A lone tyrosine, set among valine, leucine and phenylalanine side chains, marks the site studied here on bacterial ribosome-binding factor A. The site spans a helix, neighbouring strands and loops, with lysines and glutamates bordering its hydrophobic surface. Nothing is measured in the laboratory: all structures and outcomes are computed.

Target sequence: MKERKKYEIIKVLSEILEKFNIFENVVFTLVDVKLPKKGGYLKVFLSIFPESKAKQLISFFQKNEKSIRKELKENVYLRHLPAKIVFYQSFEFKEAEKVYRLLNKIKLGEK

Starting binder, a 77-residue minibinder: SREEIREIFREMARLLENKLGGRVDEEKLRQTANRIRRVVKDPAYMKIFAIFAEGFAEVFGNEDFAELHRYLKRRLQ

Structure prediction before any mutation:
């Protein structure tokens, strides 16, 4: 797969997923996508913040993957539409998680 | 860049660790707030830093982070 096509898919899919994200305090970024050969799955890798909400967001996107895939088809030319989109967690926000824990620790100690 | 963002998070963690140890460096707080404003362009990271800027403003009573929080909220609208 060409890097420019991958970048295009990441950009468009990020916009689509942002519309589907009903969780106000949950942030994500698309880290990578992997396009398969004909008839395979589009693999989407997300970093999600905060970590405690990652499972919830992944489950929600996976539940809505048919609608997400339909919107992707309408906005990006794909030679072969993937049979399914599968969402995976990537852990790119590790350093942010430490900041979050320390902030909460200080706030709890101030009570 | 992603590495520069990670460096900023590490410095923020150090500032909070120092706070827990009773030490506050106001110059470093100002420098960090300015660096975030200069470096952060990705909307996902802006959202994270907006959350952290609010927390820093509250925890440190720091105007540089209060202003940063207002700036990031405007950028995200």
């Amino acid at each position: 797969m060409k890097e420019r096509k991958k970048y295009e898919i990441i950009k468009v899919l990020s916009e689509i997923l942002e519309k589907f994200n009903i969780f106000e305090n949950v942030v994500f970024t698309l880290v990578d996508v992997k396009l398969p050969k004909k008839g395979g799955y589009l693999k989407v890798f997300l970093s999600i913040f905060p970590e405690s909400k990652a499972k919830q967001l992944i489950s929600f996107f996976q539940k809505n993957e048919k609608s997400i895939r339909k919107e992707l088809k309408e906005n990006v030319y794909l030679r072969h539409l993937p049979a399914k989109i599968v969402f995976y967690q990537s852990f790119e926000f590790k350093e942010a998680e430490k900041v979050y824990r320390l902030l909460n620790k200080i706030k709890l100690g101030e009570k | 860049s992603r590495e520069e963002i990670r460096e900023i998070f590490r410095e923020m963690a150090r500032l909070l660790e120092n706070k827990l140890g009773g030490r506050v460096d106001e110059e470093k707080l100002r420098q960090t707030a300015n660096r975030i404003r200069r470096v952060v362009k990705d909307p996902a990271y802006m959202k994270i830093f907006a959350i952290f800027a609010e927390g820093f403003a509250e925890v440190f009573g720091n105007e540089d982070f209060a202003e940063l929080h207002r700036y990031l909220k405007r950028r995200l609208q």

The binder meets the target through helices 1 and 3. Helix 1 follows the target helix from E95 to I106, while helix 3 reaches from the target's E18, V27 and F49 across to L103 and K107. Each mutant alters the running best, initially the starting design, and is compared with it.

## Mutant 1: F9->L

Set against the running best, F9->L is indistinguishable in predicted binding. Leucine in helix 1 touches the target's E95, A96 and V99, just as phenylalanine does, so the aromatic ring appears dispensable. The starting design stays.

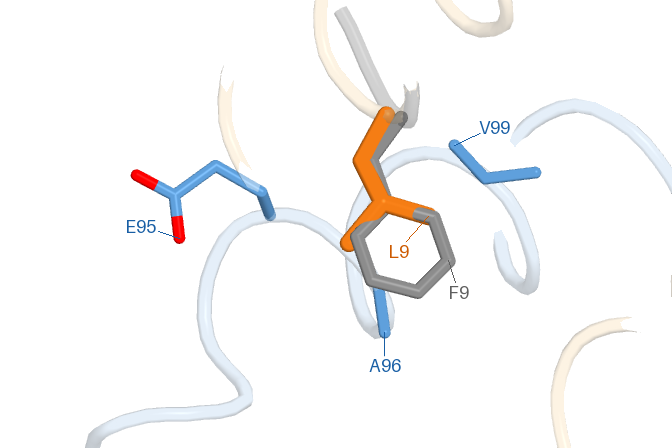
F9->L beside the target's E95, A96 and V99, with the old side chain gray, the new one orange and target residues blue. Each close-up shows one of several predicted models, with close polar atoms joined by dashes; the description keeps to bonds found in a majority of the models.

## Mutant 2: L20->E

For L20->E, the computation gives unaltered binding. Glutamate keeps the leucine's contacts with the target's K105 and I106 and adds a salt bridge to K105. An exposed ion pair may barely repay the cost of shedding water. The mutation is not kept.

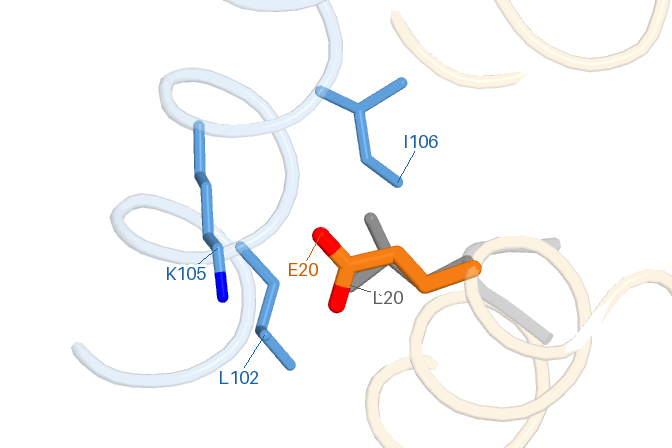
L20->E with the target's L102, K105 and I106.

## Mutant 3: L20->M

L20->M is predicted to be affinity-neutral and is set aside. Flexible methionine lies against the same target residues, K105 and I106, while the binder's K19 loses touch with I106. This end of helix 1 seems to need no exact fit.

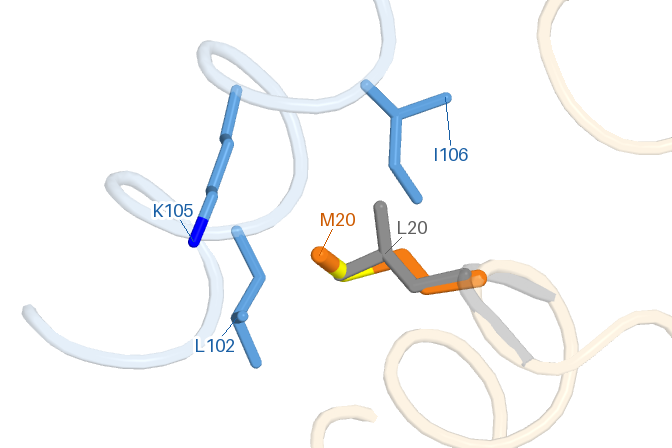
L20->M near the target's L102, K105 and I106.

## Mutant 4: R6->M/F9->L

R6->M/F9->L matches the running best in modelled binding and is not adopted. Methionine rests against the target's E95 as arginine does, and L9 again preserves the phenylalanine's contacts. Since F9->L is neutral alone, the charge at position 6 appears to matter little.

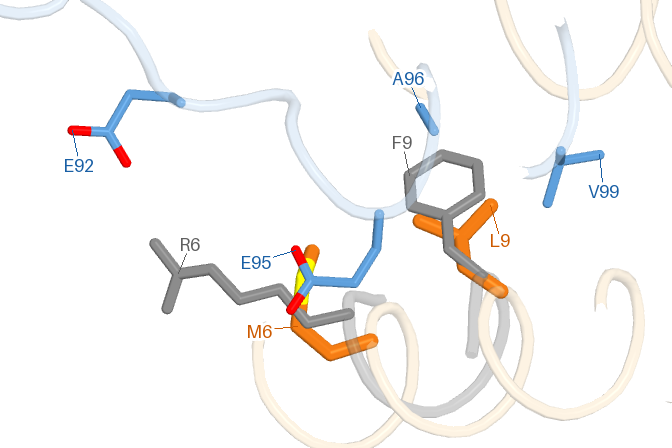
R6->M/F9->L with the target's E92, E95, A96 and V99.

## Mutant 5: F9->L/F52->L

Tighter binding is computed for F9->L/F52->L, which becomes the running best. L9 keeps the old contacts. In helix 3, F52 touches the target's F49, A96, V99, Y100 and L103, whereas leucine retains only V99 and Y100. However, the binder's I51 now reaches the target's F49 and Y100. With F9->L neutral alone, the gain probably arises at position 52, where a smaller side chain may let the helix settle.

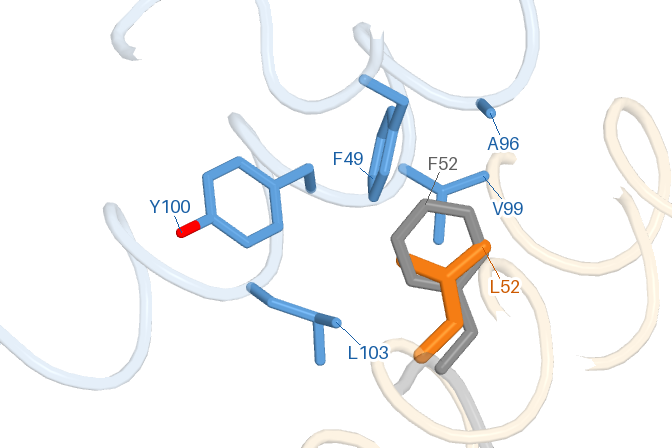
F52->L among the target's F49, A96, V99, Y100 and L103.

## Mutant 6: I51->P

I51->P is predicted to reduce affinity and is dropped. Proline keeps the target's Y100 but exchanges F49 for V27. The binder's K47 and I48 both leave V27, and new backbone hydrogen bonds to the target's T29 and Y100 do not compensate. Lacking an amide hydrogen, proline probably distorts helix 3.

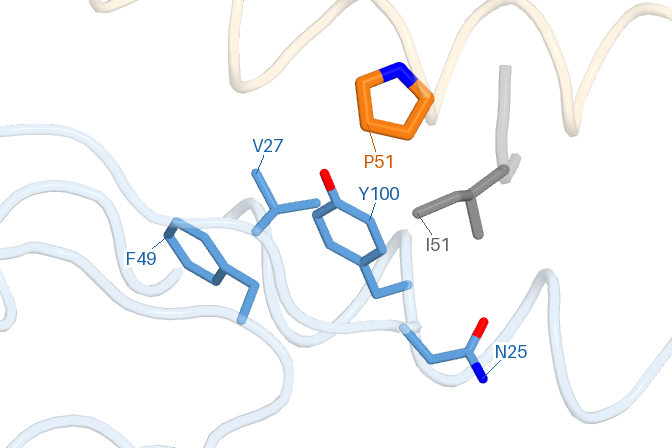
I51->P with the target's N25, V27, F49 and Y100.

## Mutant 7: K47->W

Compared with the running best, K47->W shows inferior predicted binding and is discarded. Lysine in helix 3 forms a salt bridge with the target's E18 and lies against V27. Tryptophan retains only V27, suggesting that hydrophobic bulk cannot replace the charge pair.

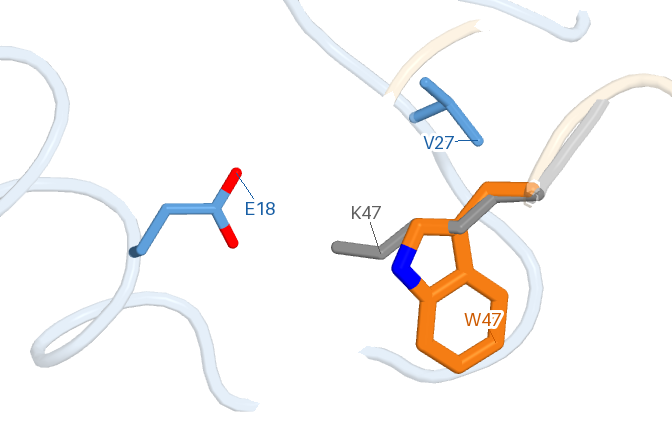
K47->W beside the target's E18 and V27.

## Mutant 8: A44->D/I51->L

The computation gives weaker binding for A44->D/I51->L, and neither mutation is kept. A44 only grazes the target's V27; aspartate hydrogen-bonds to T29 but brings a negative charge near E18. Leucine at 51 holds the target's F49 and trades Y100 for N25. Repulsion, the lost tyrosine contact or both could be responsible.

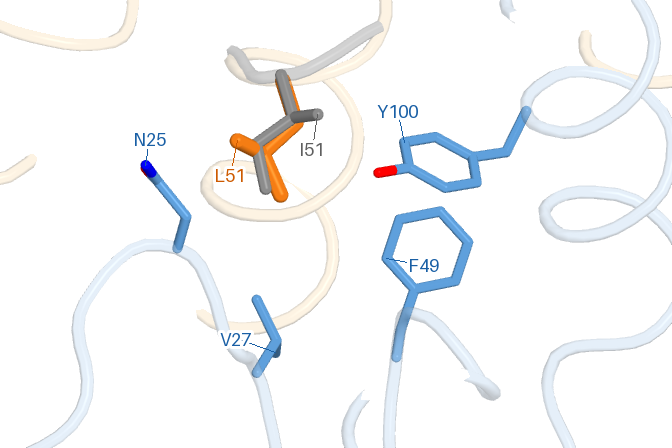
I51->L with the target's N25, V27, F49 and Y100.

## Mutant 9: P43->R

P43->R is predicted to enhance affinity and joins the running best. Neither proline nor arginine makes a lasting contact with the target, so the contacts do not explain the gain. An effect on the backbone at the start of helix 3 is possible.

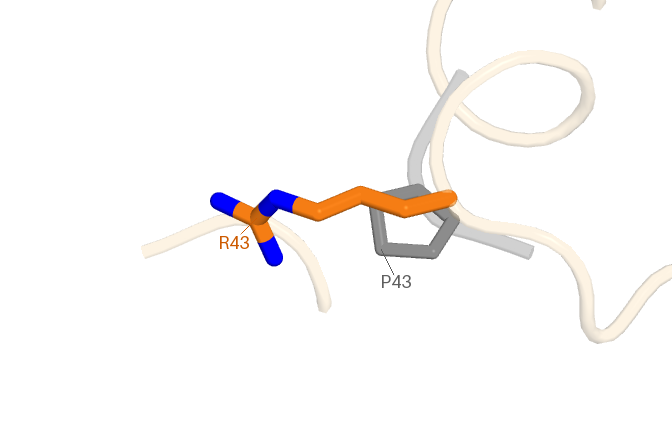
P43->R, with no target residue close enough to be drawn.

## Mutant 10: K47->H

K47->H falls below the running best in modelled binding, so lysine stays. Histidine, shorter and mostly uncharged at neutral pH, touches the target's V27 but forms no salt bridge with E18. The loss mirrors that seen with tryptophan.

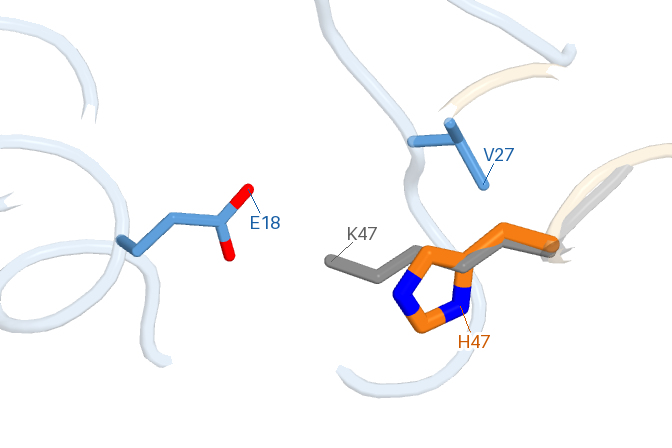
K47->H near the target's E18 and V27.

## Mutant 11: L9->V/A44->L

Weaker binding is computed for L9->V/A44->L, which is not retained. The shorter valine keeps the target's E95 but loses A96. Leucine reaches the target's T29 and F93, where alanine offers only glancing contact around V27 to T29. Meanwhile the binder's L52 gains the target's F49, but Y45 leaves F93 and I48 leaves V27. The cost cannot be assigned to either mutation alone.

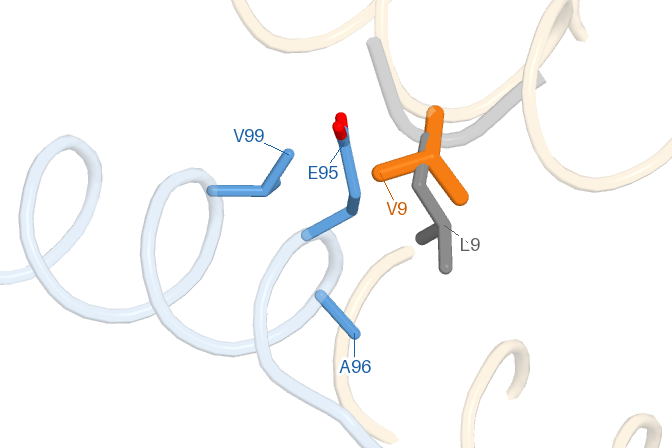
L9->V with the target's E95, A96 and V99.

## Mutant 12: A44->K/R70->L

A44->K/R70->L is expected to reduce affinity and is set aside. Lysine also reaches the target's T29 and F93, while the binder's L52 gains F49 and R6 pairs with E95. Position 70, in helix 4, has no stable target contact with either side chain. These contacts leave the decline unexplained, and either mutation could cause it.

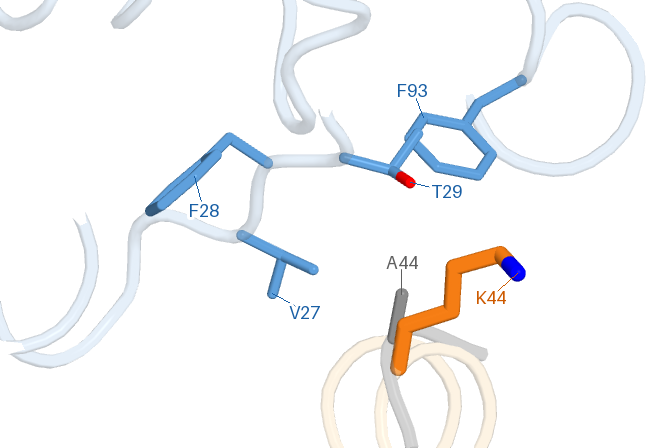
A44->K beside the target's V27, F28, T29 and F93.

## Mutant 13: R6->Y/V59->D

R6->Y/V59->D cannot be told apart from the running best in predicted binding and is not adopted. Tyrosine preserves the contact with the target's E95. Aspartate keeps the valine's contact with the target's I106, loses L103 and K107, and approaches the like-charged E110. This end of helix 3 may be forgiving, although opposing effects could cancel.

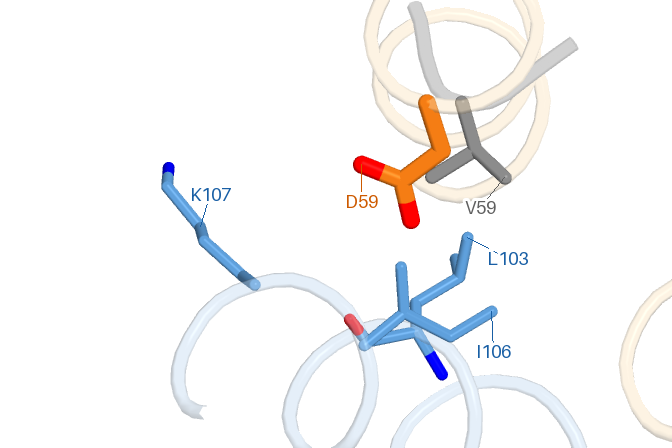
V59->D with the target's L103, I106 and K107.

## Mutant 14: L20->Y

Computed binding is unchanged for L20->Y, and leucine remains. Tyrosine only brushes the target's K105 and I106, against which leucine rests. With glutamate and methionine also neutral, position 20 appears to contribute little.

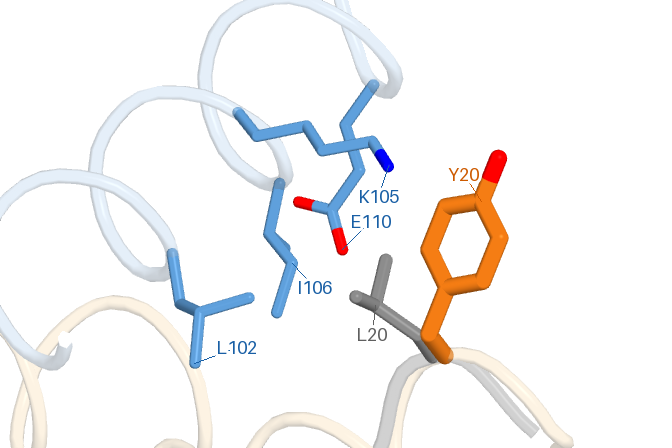
L20->Y near the target's L102, K105, I106 and E110.

## Mutant 15: L52->F

L52->F is predicted to lower affinity, so L52 stays. The restored ring adds the target's F49 and L103 to the leucine's A96, V99 and Y100, but the binder's I51 loses Y100. This reversal isolates position 52 and supports the inference that excess bulk there holds its neighbour away from the tyrosine.

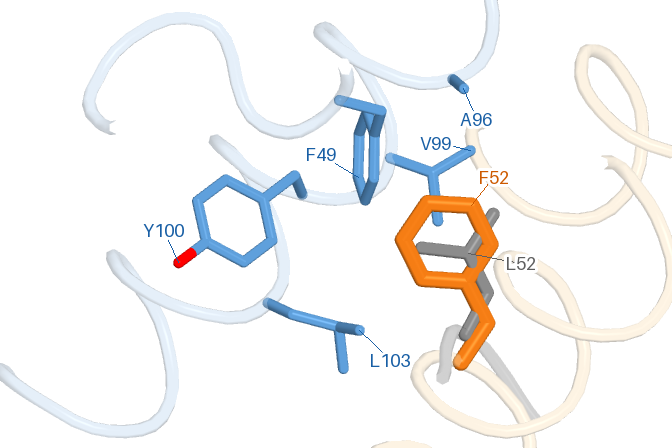
L52->F among the target's F49, A96, V99, Y100 and L103.

## Mutant 16: A44->V

Set against the running best, A44->V has superior predicted binding and is carried forward. Valine turns the alanine's glancing approach into contact with the target's T29 and F93. The binder's L52 also gains the target's F49, and E58 settles against K107. A compact hydrophobic group plausibly fills a small gap. Leucine and lysine reach the same partners, but their accompanying mutations prevent a direct comparison.

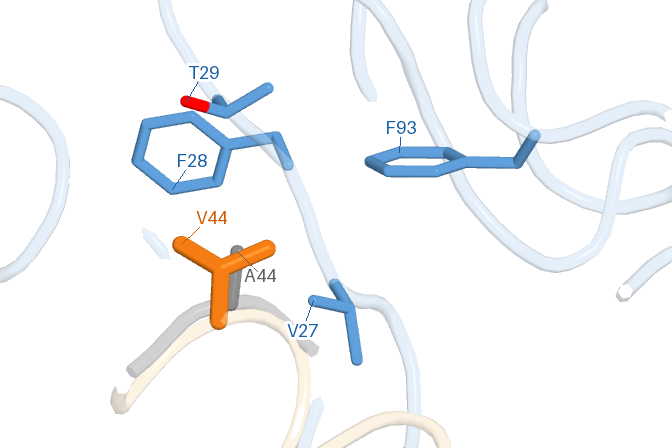
A44->V with the target's V27, F28, T29 and F93.

## Mutant 17: E17->H/V44->F

The computation gives weaker binding for E17->H/V44->F, which is dropped. Histidine in helix 1 keeps the target's L102 but forfeits the salt bridge to K98. Phenylalanine leaves the target's F93 and spreads over its V27, F28, T29 and S47. Among other shifts, the binder's I48 loses V27 and L52 loses A96. The broken charge pair and crowding by the ring are both plausible causes.

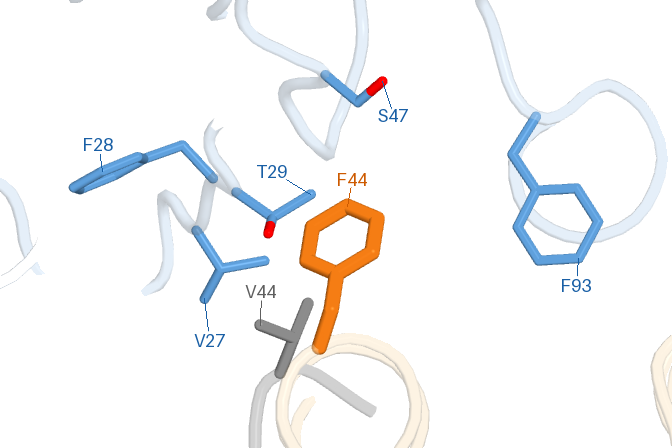
V44->F beside the target's V27, F28, T29, S47 and F93.

## Mutant 18: K47->I

K47->I is modelled as an affinity-reducing change and is not kept. Isoleucine retains the target's V27 without the E18 salt bridge, while the binder's V44 loses the target's T29 and E58 loses its packing against K107. Every replacement of this lysine removes the same charge pair, making that the likeliest cause.

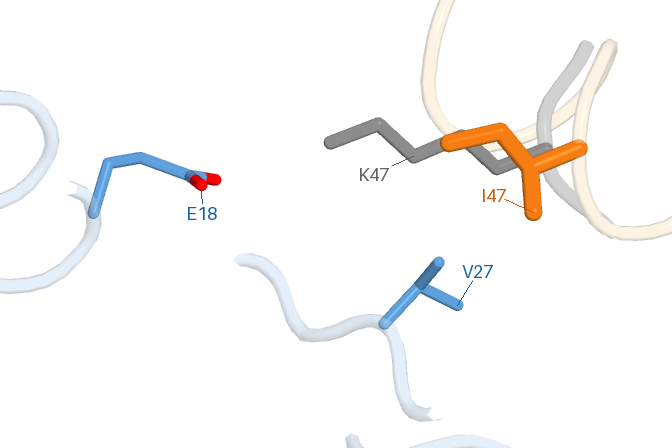
K47->I with the target's E18 and V27.

## The resulting design

The best design overall is mutant 16, carrying F9->L/P43->R/A44->V/F52->L. Its interface is modelled with confidence, and its predicted binding is far better than that of the starting design.

Final sequence: SREEIREILREMARLLENKLGGRVDEEKLRQTANRIRRVVKDRVYMKIFAILAEGFAEVFGNEDFAELHRYLKRRLQ

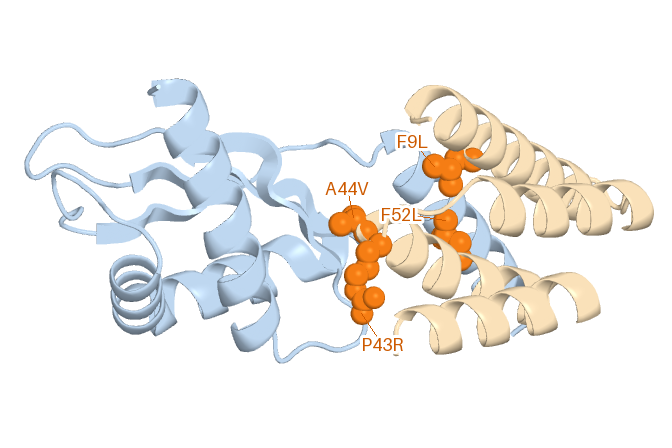
The final complex, with the target pale blue, the binder pale orange and the side chains that differ from the start as orange spheres.

The predictions favor a binder that covers the target's hydrophobic surface with moderately sized aliphatic side chains. On helix 3, valine suits position 44 against the target's T29 and F93, isoleucine suits 51 against F49 and Y100, and leucine suits 52 beside V99 and Y100. Position 9 accepts leucine or phenylalanine. The binder's M12, L16, Y45, I48 and F56 complete this hydrophobic face, although their roles remain untested.

At the rim, the predictions favor lysine at binder position 47, paired with the target's E18. The binder's R10, E17 and E58 also meet opposite charges, on E95, K98 and K107, but none is tested alone. Arginine is preferred to proline at 43 for reasons the contacts do not reveal, while positions 6 and 20 appear permissive. The choices to avoid are proline at 51, phenylalanine at 52 and an uncharged residue at 47. Large or charged side chains at 44 also warrant caution, though they fare poorly only in double mutants and are never tried singly.